# Designing a minibinder against an SKP1-like protein

The target is an SKP1-like protein from core genistoids, a relative of the adaptor that links F-box proteins to SCF ubiquitin ligases. The binder is a 93-residue helical minibinder. Structures and binding effects here are all computed estimates, and only experiments could confirm them.

Target sequence: MASSSTKKMIILKSLEGDAIEVEEMFIDQCKKIKHFIDGKFINTITISLKISTQILSKIIQYVKKHDEYGVAGSEANKKILEAWDANFMKVDMDTLYDILTAASNLGNEKLLDLACKTVAEKIKGKNPDQIRQTFNIKNDFTPQEEEENQKMYSCFFN

Starting binder sequence: MEKSSEELEQLLEILIRIRKALIEMGVRKLSPEDPPWYFNFFASIMRQIKKAPPEDKERLKKVYAKAINAWFSAELSDEKLEEMIEEFNKKID

In silico complex, binder last:
Amino acid sequence: MASSSTKKMIILKSLEGDAIEVEEMFIDQCKKIKHFIDGKFINTITISLKISTQILSKIIQYVKKHDEYGVAGSEANKKILEAWDANFMKVDMDTLYDILTAASNLGNEKLLDLACKTVAEKIKGKNPDQIRQTFNIKNDFTPQEEEENQKMYSCFFN
Amino acid sequence: MEKSSEELEQLLEILIRIRKALIEMGVRKLSPEDPPWYFNFFASIMRQIKKAPPEDKERLKKVYAKAINAWFSAELSDEKLEEMIEEFNKKID
């Protein structure tokens, strides 16, 4: 019988119900998971997440890479990690948004900042429809509502 | 397909971070012709806050105001920002 308050087994359950065991370094980088398990006295904790298996697996890869190269790293490790991060962000916009929201839900500040910076780079110069698609906000205003929005806009901007 | 109060709050917090990143990249004003797109986008968010449970509206209005300040402060005076926020709050109510 193994019992330790500092070495609990943590199982993440994806949206599809897939169970993935994670190590302590995952908790160190995901503040909201750490908060969720603090004060629990059981040696196995299952946490259900509104995150697909695909996205959760990507985030686990991110956490492992950042644990490997990010702690007390050299300048060489910093450059390796920067290149790795750039490649990690080469995903379509739907995947990027899913990573972004998952990082927020997990409380992974470094990943959230990386994802938000990547979104900022991608929306620079984009039109309204592309921005709405990124955030899953439908433009369902009627033509009359669009005119009302334009009138309100004109009140505040020349 | 409506967002929950938690999803709306998350979106608004994300938008504040995205605006900070845009400013850090030197994008202080998207373009003379671009202010309408993010105004209309924030109007869409206001409509979803209007549909939120009454007990969540005051919390959502607070983070909404923060996001409005983040996105429009380079273009509007503090007085105009307060007026704009008040007009959106009226529509939420």

In the modelled complex, binder helix 1 lies along the target's helical surface. Leu11, Ile14, Leu15, Ile18, Leu22 and Met25 supply its greasy face, meeting target residues such as Leu100, Phe135, Cys116 and Ala120. Gln10 hydrogen-bonds around target Thr101, Ser104 and Asn105, and Arg17 forms salt bridges with target Glu109 and Asp113.

Binder helix 2 carries Pro35, Pro36, Trp37, Phe39, Asn40 and Phe41 across target residues from Pro128 to Tyr153, with Arg47 pairing with target Asp140 and Glu145. Helices 3 and 4 of the binder cover the target's C-terminal aromatics, Phe156 and Phe157. Each variant below is compared with the parent, meaning the best design so far.

## 1. Gln10→Asn

As long as Gln10→Asn is included, the binder is predicted to track the parent closely, so the parent stays. In the parent, Gln10 on helix 1 hydrogen-bonds to the target's Thr101 backbone and to Ser104 and Asn105. Asn10 is one carbon shorter and only grazes Ser104 and Asn105. Small packing gains elsewhere, including binder Ile14 against target Phe135, may offset that loss.

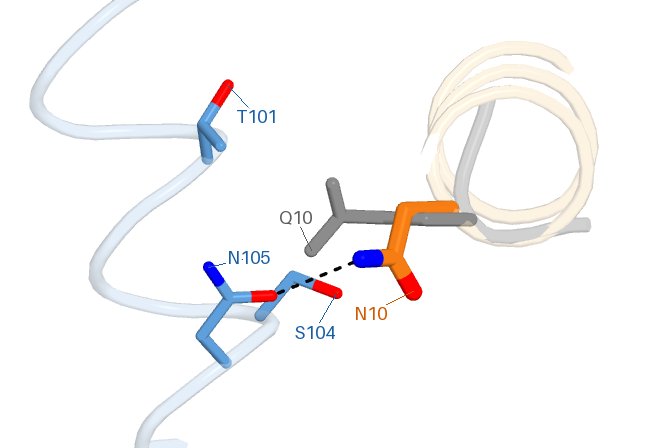
Close-up of Gln10→Asn, with the old side chain gray, the new one orange, and target residues Thr101, Ser104 and Asn105 blue. Throughout, dashed lines are the polar contacts of just the one model drawn; the discussion ignores those that don't recur across predictions.

## 2. Arg17→Asn

Carrying Arg17→Asn, the binder is probably weaker than the parent, by this prediction, and the change is dropped. Arg17, in the middle of helix 1, pairs with target Glu109 and Asp113 and also covers Leu112 and Cys116. Asn17 keeps only the Cys116 contact. The likely reason is charge: a neutral, shorter side chain cannot form salt bridges with this acidic pair.

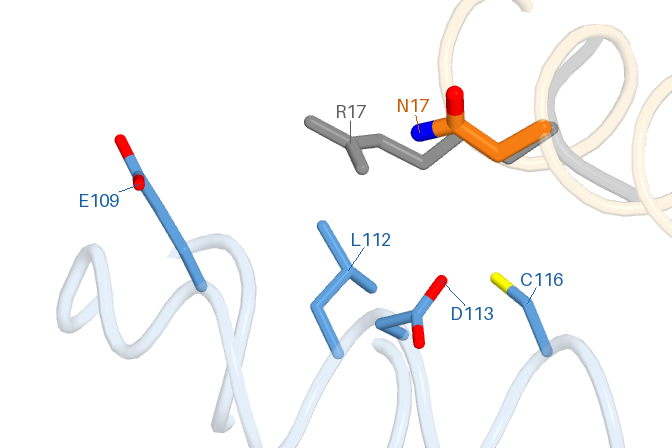
Close-up of Arg17→Asn beside target residues Glu109, Leu112, Asp113 and Cys116.

## 3. Met25→His

Scored: Met25→His. Verdict: a predicted loss, and the parent stands. Met25, near the end of helix 1, rests on target Ala120 and Glu121. His25 loses Ala120 and makes only slight contact with Glu121. Histidine is more polar than methionine, which probably suits the contact with Ala120 less well. A new contact between binder Lys80 and target Phe156 does not make up the difference.

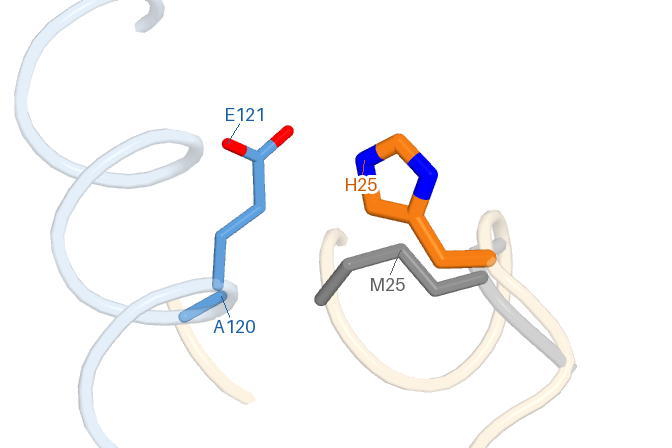
Close-up of Met25→His beside target residues Ala120 and Glu121.

## 4. Leu22→Pro/Leu76→Phe/Lys91→Ile

As long as Leu22→Pro/Leu76→Phe/Lys91→Ile is included, the binder is predicted to fall far behind the parent, which is kept. Pro22, on helix 1, loses Leu22's contact with target Ala120, and nearby Met25 and Val27 lose contacts too. At the other end, Phe76 touches both target Phe156 and Phe157, and Ile91 gains Met152. Proline generally fits poorly inside a helix, which may matter here, but the three changes came together and cannot be separated.

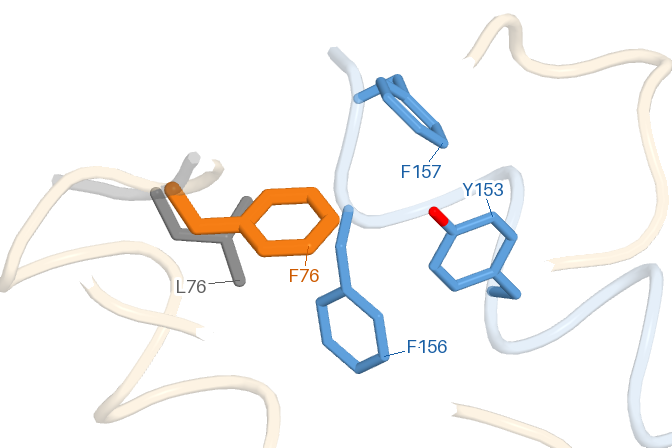
Close-up of Leu76→Phe beside target residues Tyr153, Phe156 and Phe157.

## 5. Pro35→Ala

Carrying Pro35→Ala, the binder is probably stronger than the parent, by this prediction, and this variant becomes the new parent. Residue 35, at the start of helix 2, touches target Tyr153 both before and after. The differences lie in its neighbours: binder Trp37 gains Asp129, Tyr38 gains Ile131 and Phe39 gains Phe157. One inference is that the smaller alanine lets this stretch settle more closely against the target.

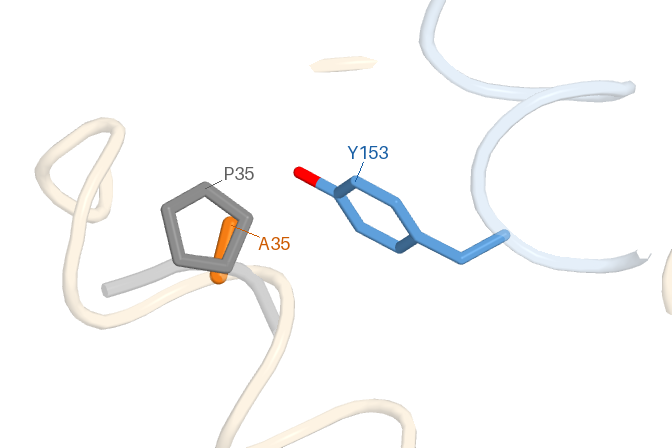
Close-up of Pro35→Ala beside target residue Tyr153.

## 6. Pro36→Glu

Scored: Pro36→Glu. Verdict: neutral, as predicted binding goes, and the Ala35 parent is retained. Like proline, Glu36 lies against target Tyr153. Around it, contacts trade places: binder Ala35 moves from target Tyr153 to Phe157, Phe39 gains Asn149, and Asn40 gives up Phe141 and its hydrogen bond to Asn149. These gains and losses may roughly cancel.

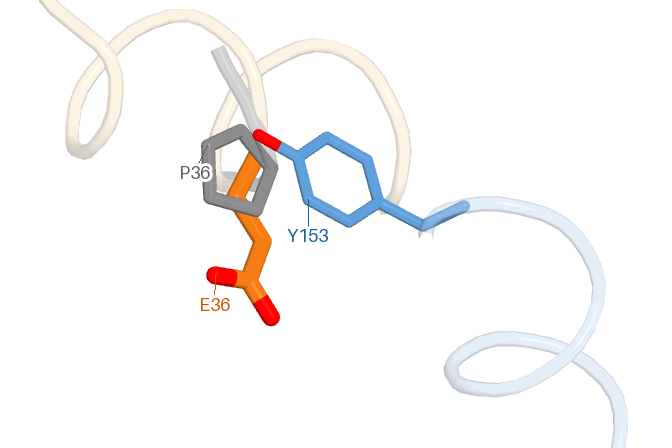
Close-up of Pro36→Glu beside target residue Tyr153.

## 7. Leu11→Trp/Asn40→Arg/Met84→Phe

As long as Leu11→Trp/Asn40→Arg/Met84→Phe is included, the binder is predicted to underperform the parent, which stays. Trp11 keeps target Phe135 and reaches Tyr97 and Thr101, but gives up Ile137. Arg40 forms a salt bridge with target Glu146 in place of Asn40's hydrogen bonds to Arg132 and Asn149 and its contact with Phe141. Phe84 adds Met152 to the Phe156 and Phe157 contacts of Met84. Placing a positive charge where the parent meets target Arg132 may be unhelpful, but the variant does not show which change costs most.

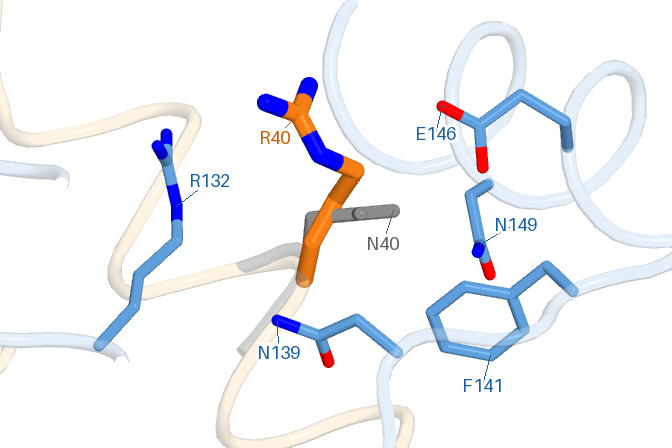
Close-up of Asn40→Arg beside target residues Arg132, Asn139, Phe141, Glu146 and Asn149.

## 8. Glu87→Lys

Carrying Glu87→Lys, the binder is probably no different from the parent, by this prediction, and the parent is unchanged. Glu87 on helix 4 touches target Phe156. Lys87 keeps that contact and adds Met152. Both target residues are uncharged, so reversing the binder's charge here probably matters little.

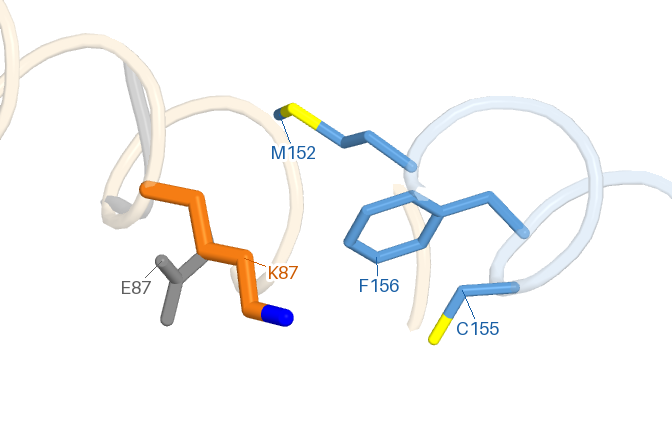
Close-up of Glu87→Lys beside target residues Met152, Cys155 and Phe156.

## 9. Asn40→Ile/Phe41→Trp/Ala43→Val

Scored: Asn40→Ile/Phe41→Trp/Ala43→Val. Verdict: a predicted loss, with nothing carried forward. Ile40 still touches target Phe141 and Asn149 but makes no hydrogen bonds. Trp41 covers more than Phe41 did, adding Pro128 and Phe135, while Val43 stays on Phe141. Elsewhere, binder Lys3 leaves Ile137 and Met25 loses its backbone hydrogen bond to Lys124. The lost polar contacts may outweigh the added surface, though the changes were not tested apart.

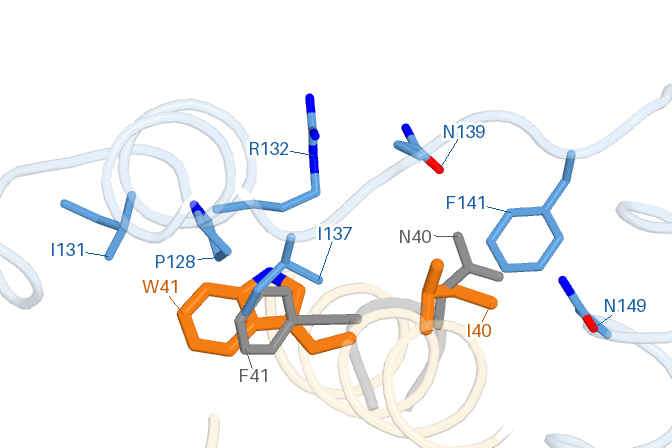
Close-up of Phe41→Trp and Asn40→Ile beside target residues Pro128, Ile131, Arg132, Ile137, Asn139, Phe141 and Asn149.

## 10. Glu83→Thr

As long as Glu83→Thr is included, the binder is predicted to stay level with the parent, which is kept. Glu83 and Thr83, on helix 4, both touch target Phe156. Nearby, binder Leu76 gains Phe156 and the Lys80 side chain hydrogen-bonds to its backbone, while Glu87 lets go of it. The aromatic ring offers no charge for glutamate to pair with, so losing the acid probably costs little.

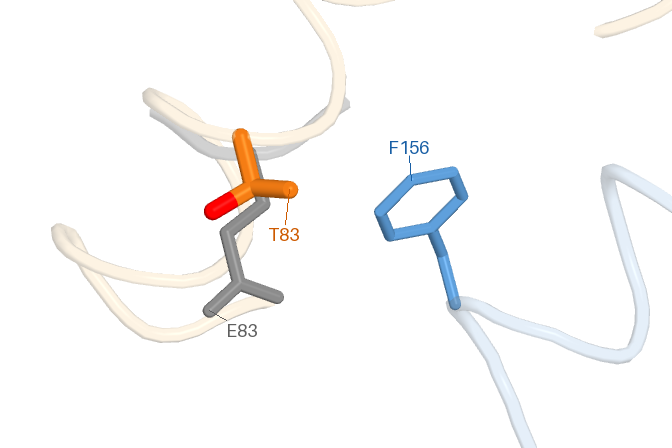
Close-up of Glu83→Thr beside target residue Phe156.

## 11. Arg47→Lys

Carrying Arg47→Lys, the binder is probably on a par with the parent, by this prediction, and the parent remains. Arg47 on helix 2 pairs with target Asp140 and Glu145 and lies against Phe141. Lys47 does all of this and adds a hydrogen bond to the Asp140 backbone. Both side chains are long and positively charged, which is probably what this acidic patch asks for.

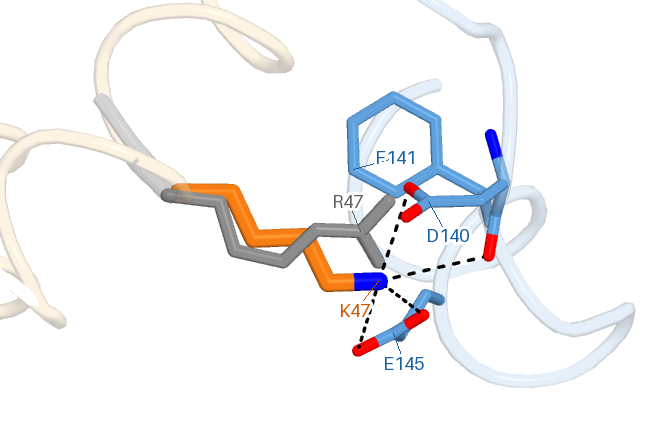
Close-up of Arg47→Lys beside target residues Asp140, Phe141 and Glu145.

## 12. Arg17→Asn/Glu24→Ala/Met84→Gln

Scored: Arg17→Asn/Glu24→Ala/Met84→Gln. Verdict: a predicted loss, so the parent stands. Asn17 again gives up the salt bridges to target Glu109 and Asp113 and keeps only Cys116. Ala24 loses a marginal contact with Lys117, and Gln84 keeps Phe156 but not Phe157. Arg17→Asn was also predicted to weaken binding alone, so it plausibly contributes; the shares of the other two changes are unknown.

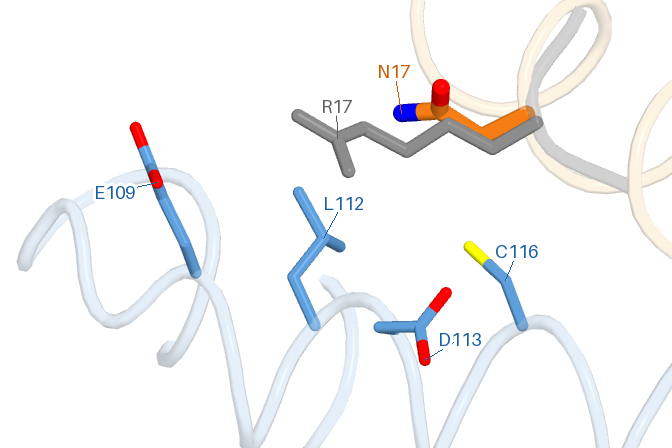
Close-up of Arg17→Asn beside target residues Glu109, Leu112, Asp113 and Cys116.

## 13. Gln48→Leu

As long as Gln48→Leu is included, the binder is predicted to perform much like the parent, which carries on. On helix 2, both Gln48 and Leu48 only brush target Ile137. Binder Leu15 and Trp71 gain Ile131, while Leu11 loses Ile137. With so little contact at the position itself, its polarity probably has little influence.

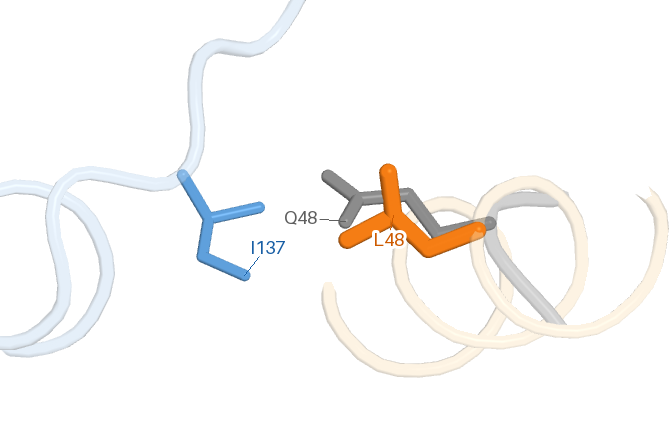
Close-up of Gln48→Leu beside target residue Ile137.

## 14. Lys80→Glu

Carrying Lys80→Glu, the binder is probably no better or worse than the parent, by this prediction, and the parent stays. Lys80, at the start of helix 4, lightly touches target Cys155 and Phe156; Glu80 keeps only a faint contact with Phe156. Binder Leu76 picks up Phe156. No salt bridge is present before or after, which may be why reversing the charge changes little.

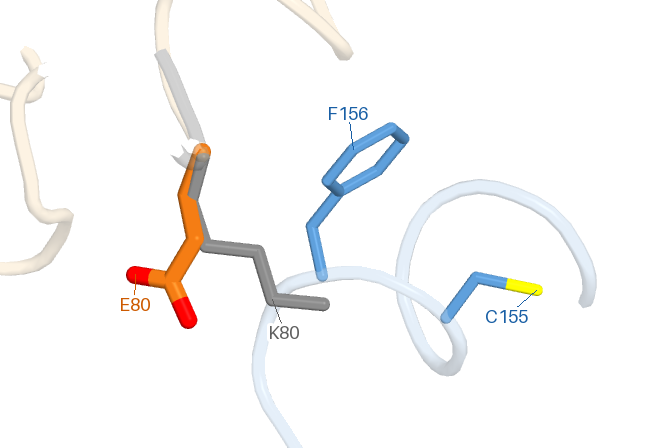
Close-up of Lys80→Glu beside target residues Cys155 and Phe156.

## 15. Trp37→Ser/Tyr38→Phe/Asn40→Phe

Scored: Trp37→Ser/Tyr38→Phe/Asn40→Phe. Verdict: a predicted gain, and this variant becomes the new parent. Ser37 gives up Trp37's broad contacts with target Asp129, Ile131 and Arg132, keeps Pro128, and hydrogen-bonds to the Lys126 backbone. Phe38 stays on Ile131 and reaches Ile123. Phe40 drops the hydrogen bonds of Asn40 and covers Pro128, Asn149, Gln150 and Tyr153. Binder Asp34, Arg47 and Lys51 also gain polar contacts. Aromatic packing by Phe40 may help, but the three changes share the credit.

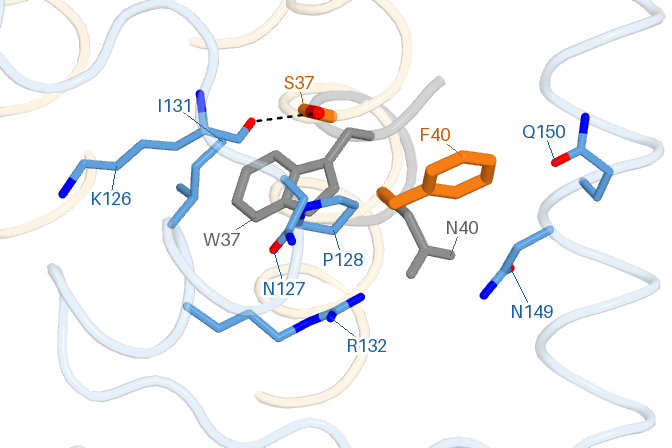
Close-up of Asn40→Phe and Trp37→Ser beside target residues Lys126, Asn127, Pro128, Ile131, Arg132, Asn149 and Gln150.

## 16. Leu11→Phe

As long as Leu11→Phe is included, the binder is predicted to bind less well than the parent, which is kept. Phe11 on helix 1 holds Leu11's contacts with target Phe135 and Ile137 and adds Tyr97, while neighbouring Gln10 loses its packing on Thr101. The contacts do not clearly explain the loss; the larger ring may simply fit this spot less well.

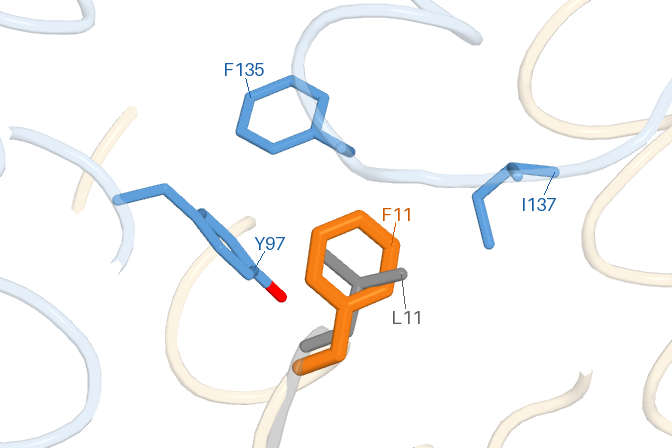
Close-up of Leu11→Phe beside target residues Tyr97, Phe135 and Ile137.

## 17. Asn89→Ser

Carrying Asn89→Ser, the binder is probably equivalent to the parent, by this prediction, and the parent is unchanged. Neither Asn89 nor Ser89, on helix 4, has a lasting contact with the target. Binder Lys80 loses its contact with Phe156. Swapping one small polar residue for another away from the interface would be expected to matter little.

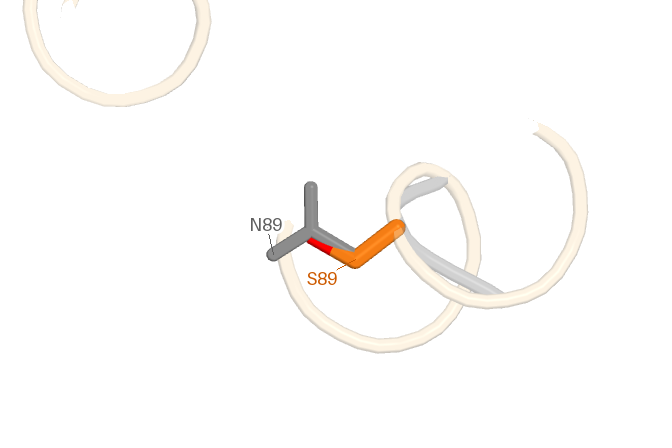
Close-up of Asn89→Ser, where no target residue is close enough to be drawn.

## The overall best design

The best design is the parent from variant 15, which carries Pro35→Ala and Trp37→Ser/Tyr38→Phe/Asn40→Phe. It is predicted to bind far more strongly than the starting design, with a confidently modelled interface.

Final binder sequence: MEKSSEELEQLLEILIRIRKALIEMGVRKLSPEDAPSFFFFFASIMRQIKKAPPEDKERLKKVYAKAINAWFSAELSDEKLEEMIEEFNKKID

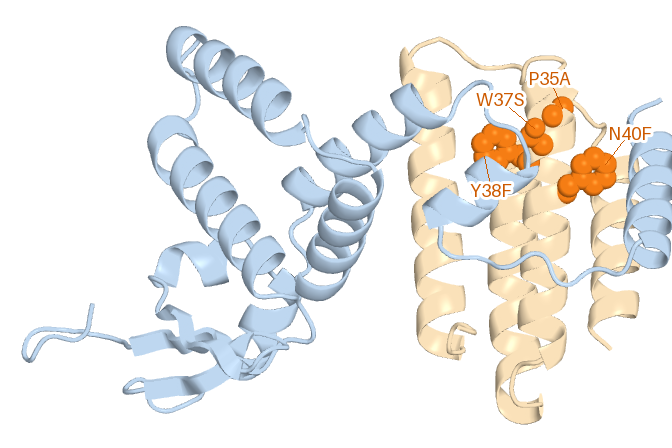
The whole final complex, with the target pale blue, the binder pale orange, and the side chains that differ from the start shown as orange spheres.

## What this target wants from a binder

The predictions favor a helix 1 that stays greasy where it meets the target and positive at residue 17. Arg17 answers target Glu109 and Asp113, and Asn there is predicted to cost binding. Leucine is the best choice tried at 11: Phe alone is predicted to be worse, and Trp appears only in a losing combination. Met25 is preferred to His. Proline at 22 is best avoided, though it was tried only alongside other changes.

On helix 2, alanine is favored at 35. Ser37, Phe38 and Phe40 work as a set against target residues from Ile123 to Tyr153, but their separate worth is unknown. At 40, Arg and Ile both sit in losing combinations, so a greasy side chain alone is no guarantee. Position 47 needs a long positive side chain facing Asp140 and Glu145, and either Arg or Lys will do.

Against the target's C-terminal aromatics, the predictions tolerate Thr at 83, Lys at 87 and Glu at 80. Positions 10, 36, 48 and 89 also accept the single changes tried, leaving room to adjust other properties. The main things to avoid are losing the positive charge at 17, adding bulk at 11, and judging a change by its number of contacts alone.